The nanobody covered a patch of cytochrome c from Alcaligenaceae built from parts of helices and the loops between them. The patch was rich in small and nonpolar residues, with a few charged side chains among them.

Target sequence: MKFAFAFAGLSLLVSSAAWANDAQLQRGKELFVSKAVPACAVCHTLKDAGSQGAIGPNLDELKPSADRIMKVLKDGMGAMPSFANSLSQEDMEAVTAYVVKSTGQ

Starting nanobody: QVQLVETGGGLVQAGGSLRLSCATSGFSFRIIWGGWYRQAPGKERELVASINNDGGTFYADSVKGRFTISRDNAKNTISLEMNSLKPDDTAVYYCNIISRGPVAQNNWGQGTQVTVSS

Modelled complex:
């Protein structure tokens, strides 16, 4: 009779995936709708936010990648100013996560 | 350097009115968008009202029906008429203007205190 109980020690290395959590998404939505300066909602259409801004692109149609959103938030582009002086890195990430999730990416 | 000057803040009793004004000092620029933000003690800054260059407006739910934003293109000013003021409206109010350039420029004022006593 051979009983081999190999309890391998479970190494709980939880990879921190760059996935949004509920708090980050809530923060991103708050920034999008009202707390960013300017608020994203006044220039952009995004259905989840209930926004109908038309100065900038409709985000439901554009479906921008996370890297693209971060770059534009940091640098600005055309009519969109840079947010580097008004949003922290963490807040730019929160807005980015919210837009990516809300556009089905 | 672009400088914005807010005026019209002060102390007022609940139910009262104030009119905030934001003007540019000694320069002219094309406004893409203008708005008023507020920051209450211990809170984050939040958008209160905005107006774009074609006259479209936005209001936060907490101020709809009480506040009116307007724009005087001849004077290049943006104003916020605040009626039926509540203690919860107590905050520093900031003017924010996005102006045209090769990349749009984000311009801010120093803020004006609004205090609503009960």
């Amino acid at each position: 009779m051979k009983f081999a109980f190999a309890f391998a020690g479970l190494s709980l290395l939880v990879s921190s995936a760059a996935w949004a959590n509920d708090a980050q998404l809530q923060r991103g939505k708050e920034l999008f709708v009202s707390k960013a300066v300017p608020a994203c909602a006044v220039c952009h259409t995004l259905k989840d936010a209930g926004s109908q801004g038309a100065i900038g692109p409709n985000l439901d149609e554009l479906k921008p990648s996370a890297d693209r959103i971060m770059k534009v938030l940091k640098d600005g582009m055309g009519a969109m100013p840079s947010f580097a002086n008004s949003l922290s890195q963490e807040d730019m990430e929160a807005v980015t996560a919210y837009v990516v999730k809300s556009t089905g990416q | 350097q672009v400088q914005l000057v807010e005026t019209g803040g002060g102390l007022v009793q609940a139910g009262g009115s104030l009119r905030l004004s934001c003007a540019t000092s000694g320069f002219s620029f094309r406004i893409i968008w203008g708005g008023w933000y507020r920051q209450a003690p211990g809170k984050e800054r939040e958008l209160v009202a905005s107006i774009n260059n074609d006259g479209g407006t936005f209001y936060a739910d907490s101020v709809k029906g009480r506040f009116t934003i307007s724009r005087d293109n001849a004077k290049n000013t943006i104003s916020l008429e605040m009626n039926s003021l509540k203690p919860d409206d107590t905050a520093v109010y900031y003017c924010n203007i996005i102006s045209r350039g090769p990349v749009a420029q984000n311009n801010w004022g120093q803020g004006t205190q609004v205090t609503v006593s009960s």

The target's helices contributed residues such as Arg27, Val33, Ala41 and Val42, and its loops supplied Ser34 to Ala39, Gly50, Ser51, Ile55 and Gly76 to Ser82. Numbering runs sequentially along each chain, not by an antibody scheme, and every swap refers to the nanobody. All structures and changes in binding were computed from modelled interfaces, not measured. The starting nanobody, which had no reliable placement on the target, was the first working design.

The first variant, S28T+N53S+D54G+F58N, was expected to be a weaker binder than the working design. It added a methyl group in CDR1 and stripped CDR2 of an amide at 53, a negative charge at 54 and an aromatic ring at 58. Neither design settled on the target, so no contact explained the decline.

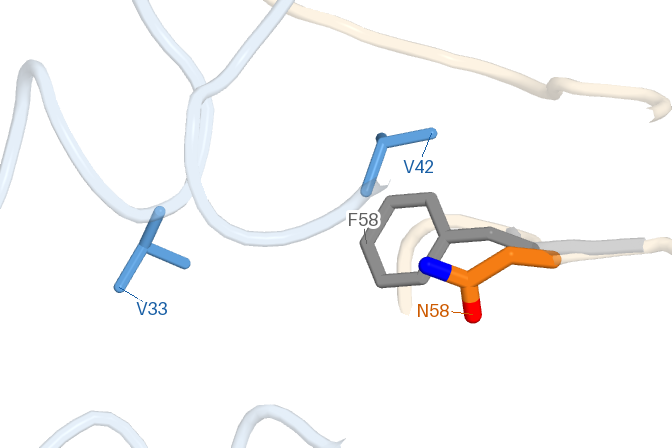
F58N is shown near the target's Val33 and Val42, with the old side chain gray, the new one orange and target residues blue. The close-ups each come from a single predicted structure, whose polar contacts are dashed; the text goes by what most predictions agree on, which may be fewer bonds.

V103R+N106Q also gave a weaker predicted binder. Both swaps lay in CDR3, where a short branched side chain became long and positive and an amide grew by one carbon. The binding position remained uncertain, and the effects of the swaps could not be separated.

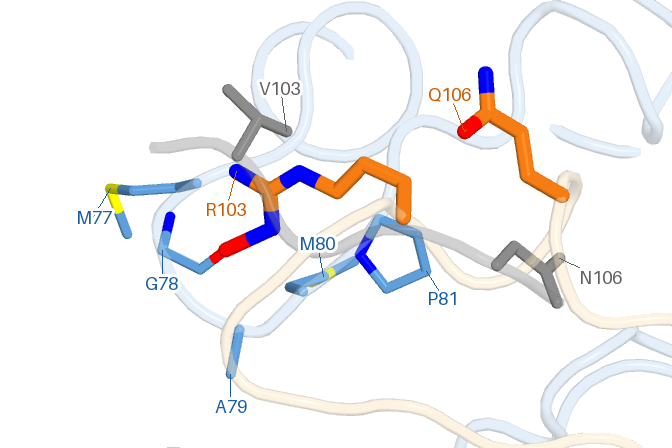
N106Q and V103R are shown by the target's Met77 to Pro81, with the old binder laid onto the new pose.

With N52M+N106T, binding was expected to weaken. A flexible nonpolar chain replaced an amide in CDR2, and a branched hydroxyl side chain replaced one in CDR3. Neither could be assigned a dependable partner on the target.

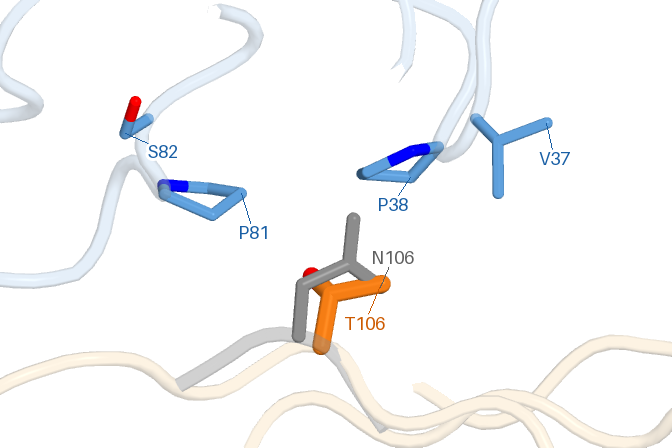
N106T is shown with the target's Val37, Pro38, Pro81 and Ser82.

The single swap A104P was predicted to make a weaker binder. Proline restricts the backbone and removes its amide hydrogen, which may have been unwelcome in CDR3, although there was no trustworthy complex against which to check that idea.

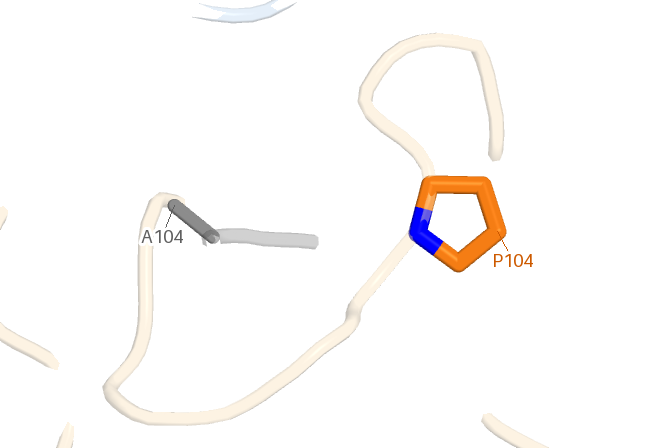
A104P is shown with the old binder laid onto the new pose and no target residue close enough to draw.

N52D+I98M came out as a weaker binder in the prediction. It put a negative charge in CDR2 and exchanged a branched CDR3 side chain for a more flexible one. The model still found no clear way to dock the nanobody, leaving the cause open.

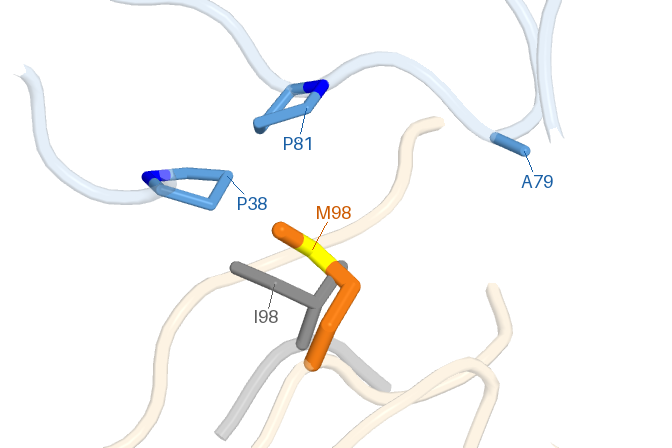
I98M is shown beside the target's Pro38, Ala79 and Pro81.

A104F was likewise expected to be a weaker binder. A large aromatic ring offered much more nonpolar surface than alanine, but that alone did not give CDR3 a defined place on the target.

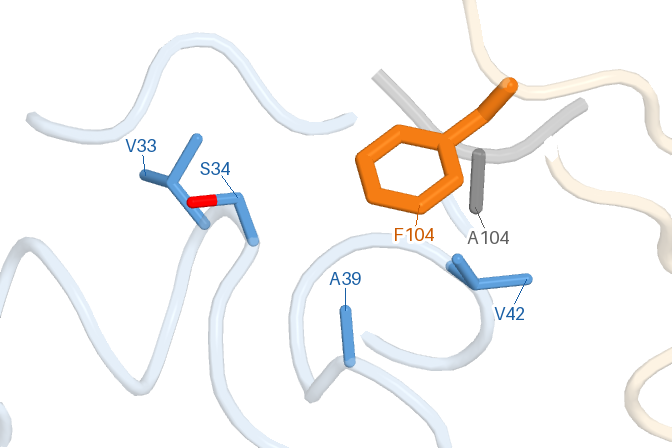
A104F is shown near the target's Val33, Ser34, Ala39 and Val42, with the old binder laid onto the new pose.

For P102T+N106R, the expectation was again weaker binding. The pair removed a proline constraint from CDR3 and added a positive charge farther along the loop. With the orientation unresolved, neither change could be linked to a contact.

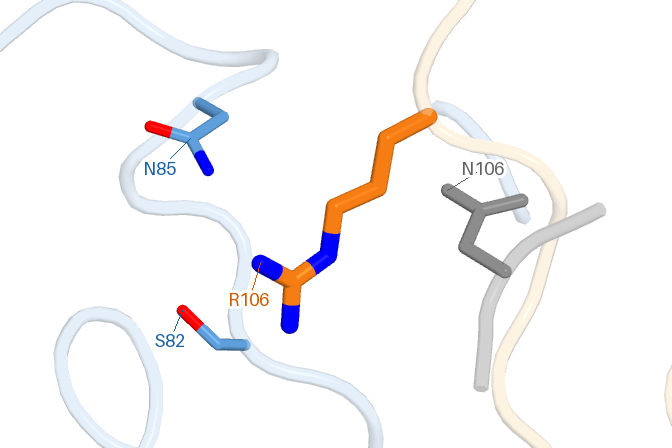
N106R is shown near the target's Ser82 and Asn85, with the old binder laid onto the new pose.

N106M alone lowered the predicted binding strength. Every variant that had replaced the nanobody's Asn106 had now fared worse, but only this one isolated the position. It hinted that the short polar amide was useful, without revealing a partner for it.

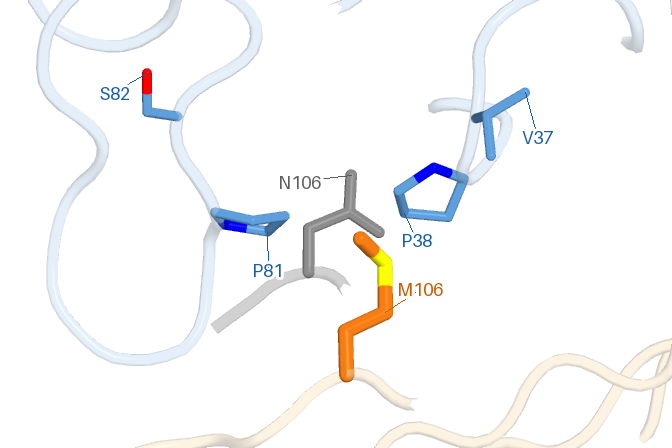
N106M is shown with the target's Val37, Pro38, Pro81 and Ser82.

V103R+A104P was expected to bind more weakly too. It combined swaps already seen separately, placing arginine beside a rigid proline in CDR3, and produced no credible docking arrangement. The starting sequence remained the working design.

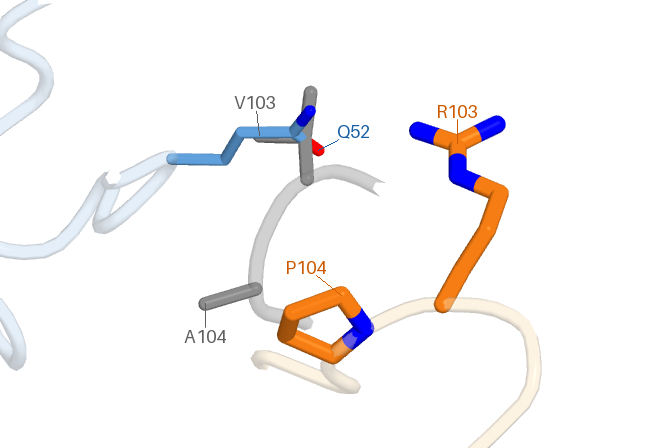
A104P and V103R are shown near the target's Gln52, with the old binder laid onto the new pose.

S50A+N52T+I98L+V103R was expected to be a much stronger binder and became the working design. The nanobody now took a defined position. In CDR2, Ala50 rested against the target's Val42 and Thr52 against its Ile55, while Leu98 in CDR3 met the target's Pro81. Each pairing brought nonpolar carbon surfaces together, which plausibly suited this patch. The nanobody's Arg103 had no consistent partner, and its earlier appearances had brought no gain. All four swaps were carried forward, with none individually credited.

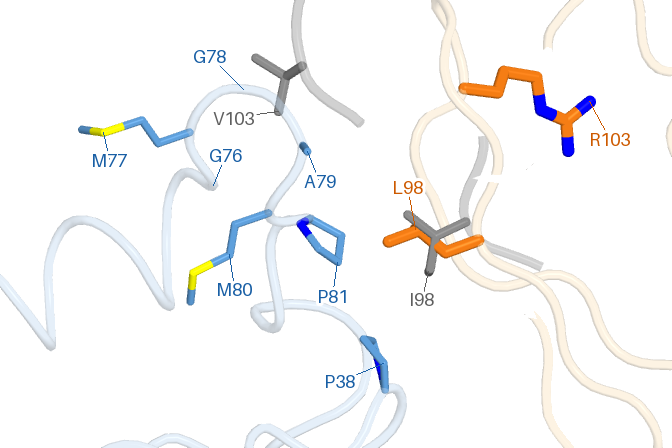
I98L and V103R are shown with the target's Pro38 and Gly76 to Pro81.

D54Y+L98R gave a far weaker predicted binder than this new working design, and the defined pose was lost. The nanobody's Asp54 had made no lasting contact, whereas its Leu98 had lain against the target's Pro81. A long charged side chain at that nonpolar contact was a likely cause, though the bulky tyrosine in CDR2 could have contributed.

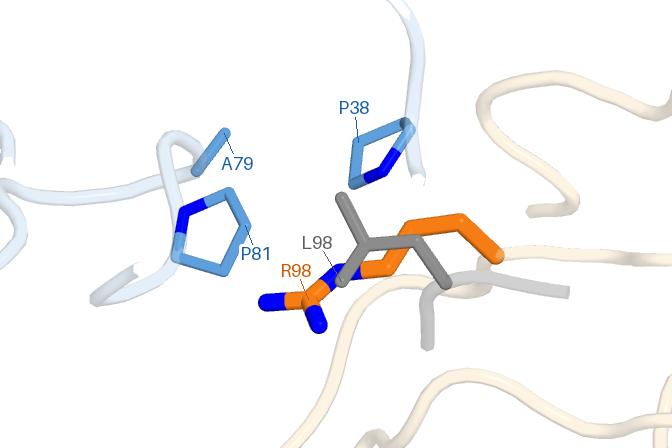
L98R is shown with the target's Pro38, Ala79 and Pro81.

T52N+F58L was expected to be a weaker binder. The partners of both CDR2 positions stayed the same: residue 52 still touched the target's Ile55, and residue 58 its Ala41 and Val42. The identity of the contacts therefore did not explain the loss. Asparagine is more polar than threonine and leucine offers less surface than phenylalanine, so either may have made a poorer fit.

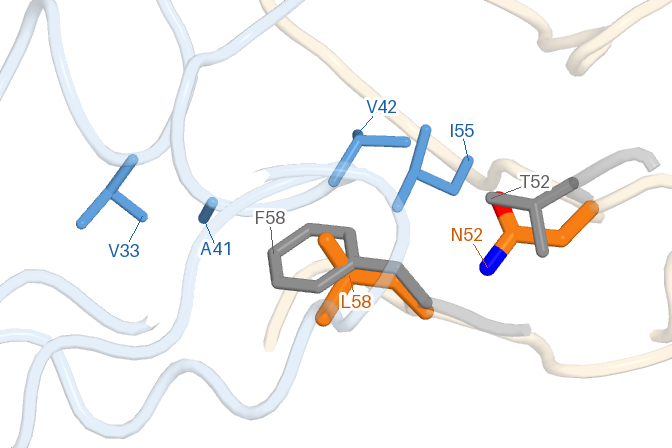
F58L and T52N are shown with the target's Val33, Ala41, Val42 and Ile55.

Predicted binding fell sharply with N53Q+L98V. Position 53 in CDR2 had no regular target contact before or after. Val98 kept the contact with the target's Pro81 and added one with Pro38, and the nanobody's Ala104 also reached Pro81. These additions did not account for the outcome. Valine's shorter reach and branching next to the backbone may have shifted CDR3 unfavorably, but the swap was not isolated.

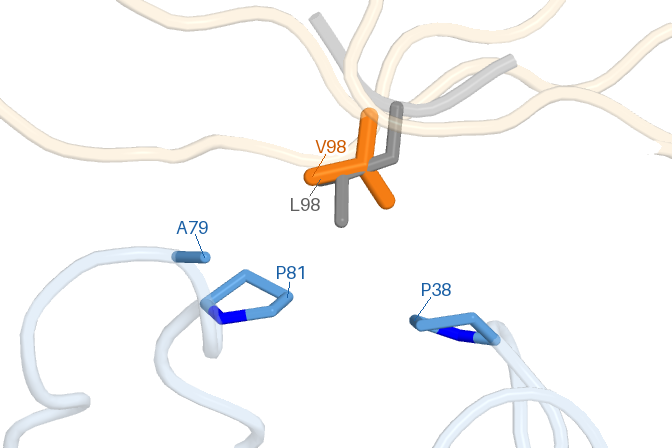
L98V is shown with the target's Pro38, Ala79 and Pro81.

L98Q on its own was expected to make a weaker binder. Glutamine still lay against the target's Pro81, but the nanobody's Asn106 lost its hydrogen bond to the backbone of the target's Val37. A polar tip at 98 probably suited the proline ring less well and disturbed the rest of CDR3. Since variants with valine and methionine had also fared worse, leucine's shape may have mattered as well as its nonpolar character.

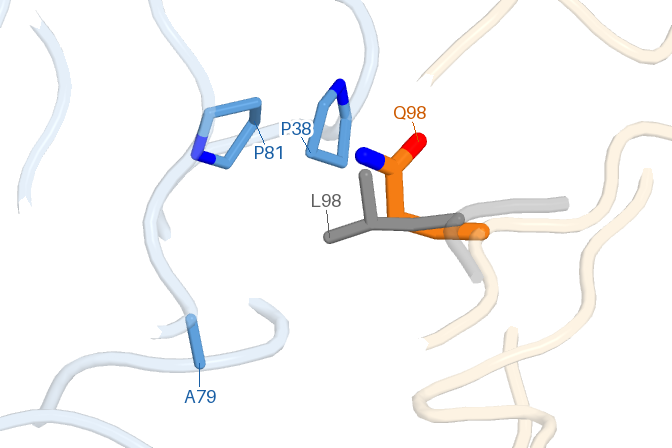
L98Q is shown beside the target's Pro38, Ala79 and Pro81.

W33A+S99L was expected to be a stronger binder, and both swaps entered the working design. In CDR1, Trp33 had covered the target's Pro38 and Val42, whereas Ala33 only grazed Val42. Position 99 in CDR3 made no persistent target contact as serine or leucine. Elsewhere, the nanobody's Ala104 gained a backbone-to-backbone hydrogen bond with the target's Gly78 and a contact with Ala79, while framework Tyr37 lost its hydrogen bond to the backbone of the target's Ala36. Removing the large indole may have let CDR3 settle closer, or Leu99 may have reshaped the loop.

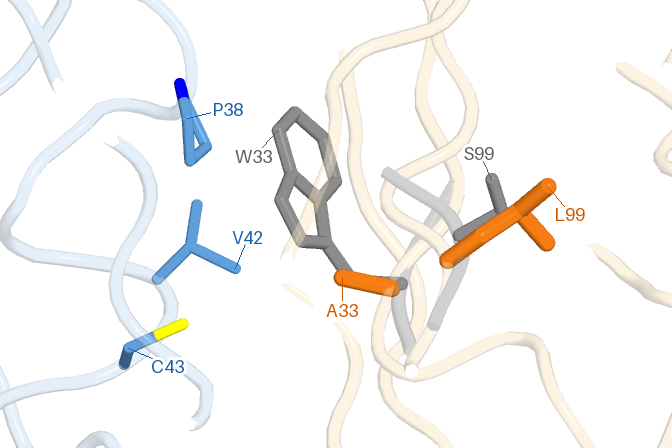
W33A and S99L are shown with the target's Pro38, Val42 and Cys43.

T52N+A104S yielded a much weaker predicted binder, with no dependable pose. The nanobody's Thr52 had touched the target's Ile55, and its Ala104 had bonded to the Gly78 backbone while lying against Ala79 and Pro81. Both swaps raised polarity at nonpolar contacts, a plausible reason for the decline. T52N had now appeared in two weaker variants, but never alone.

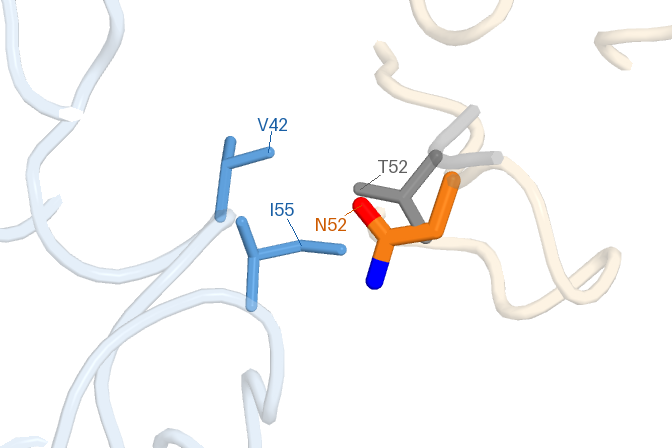
T52N is shown with the target's Val42 and Ile55, with the variant laid onto the earlier design's pose.

A104I was expected to be a far stronger binder and was carried into the working design. The backbone hydrogen bond from position 104 moved from the target's Gly78 to Ala79, and the side chain stayed against Ala79 while leaving Pro81. The nanobody's framework residues Glu44 and Glu46 now met the target's Lys35, and its Phe58 reached Val33. In exchange, its Ile32 left the target's Ala79, its Tyr37 left Val37, and its Thr52 left Ile55.

Such scattered changes suggested that the larger branched side chain had reseated the whole nanobody. Proline and phenylalanine had not helped at 104, but they differ from isoleucine in shape and had been tried before the nanobody had a defined position.

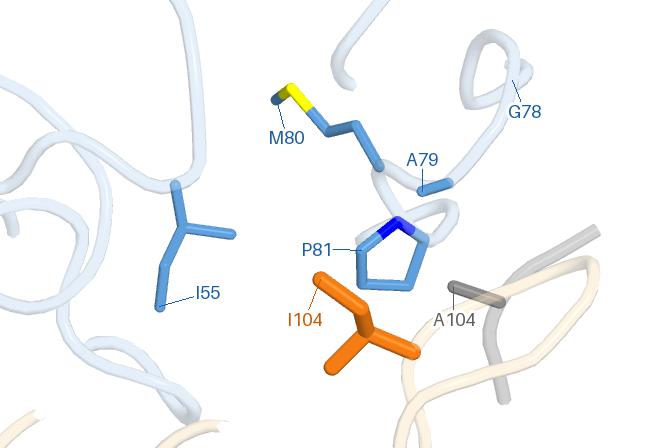
A104I is shown with the target's Ile55 and Gly78 to Pro81.

I104E was predicted to be a much weaker binder. The nanobody no longer docked reliably, so the backbone bond and packing with the target's Ala79 could not be identified. Glutamate has the same backbone groups as isoleucine, which pointed to the side chain: a carboxylate was probably costly to bury against this nonpolar loop.

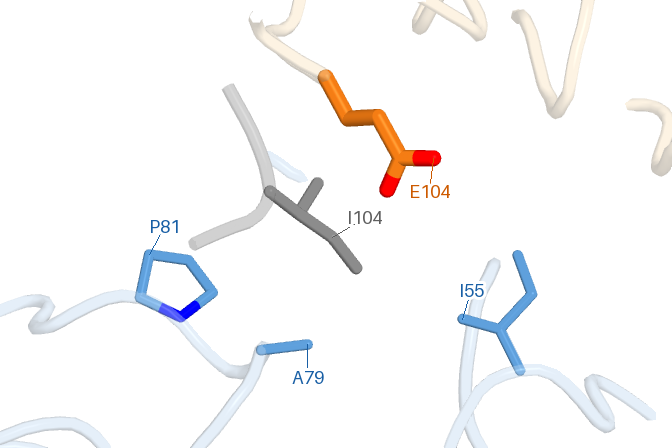
I104E is shown with the target's Ile55, Ala79 and Pro81, with the variant laid onto the earlier design's pose.

The best design overall was therefore W33A+S50A+N52T+I98L+S99L+V103R+A104I. It was expected to be a far stronger binder than the start, and its modelled interface was well defined.

Final nanobody: QVQLVETGGGLVQAGGSLRLSCATSGFSFRIIAGGWYRQAPGKERELVAAITNDGGTFYADSVKGRFTISRDNAKNTISLEMNSLKPDDTAVYYCNILLRGPRIQNNWGQGTQVTVSS

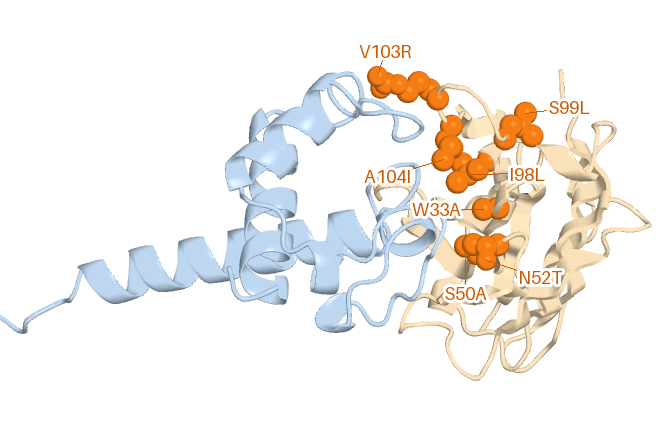
The whole final complex is shown with the target pale blue, the binder pale orange and the side chains that differ from the start as orange spheres.

On this target, the predictions favored a CDR3 that combined nonpolar packing with hydrogen bonds to exposed backbone. The clearest preferences were isoleucine at 104, against the target's Ala79, and leucine at 98, which ended up against Pro38. In the final complex the nanobody's Arg103 hydrogen-bonded to the backbone of the target's Asp75, Gly78 and Met80 and lay along Gly76 and Pro81. This suggested a role for a long hydrogen-bond donor, although that swap was never tested alone. The nanobody's Asn106 and framework Trp108 rested on the target's Val37.

Outside CDR3, the favored design placed a small Ala50 against the target's Val42, an aromatic Phe58 across Val33, Ala41, Gly50 and Ser51, and a nonpolar Ile32 against Ile55. It also carried Ala33, Thr52 and Leu99, whose benefit was seen only in combinations. The framework took part too: Tyr37 hydrogen-bonded to the backbone of the target's Ala39, and Leu47 paired backbones with Ser34 while touching Ser34 and Ala39. The nanobody's acidic Glu44 and Glu46 formed salt bridges with the target's Arg27 and Lys35, respectively.

The predictions disfavored glutamine at 98 and glutamate at 104 and, less certainly, arginine or valine at 98, serine at 104 and asparagine at 52. Overall they favored charges that had complementary partners, and well-fitted aliphatic side chains against the target's prolines, alanines and valines.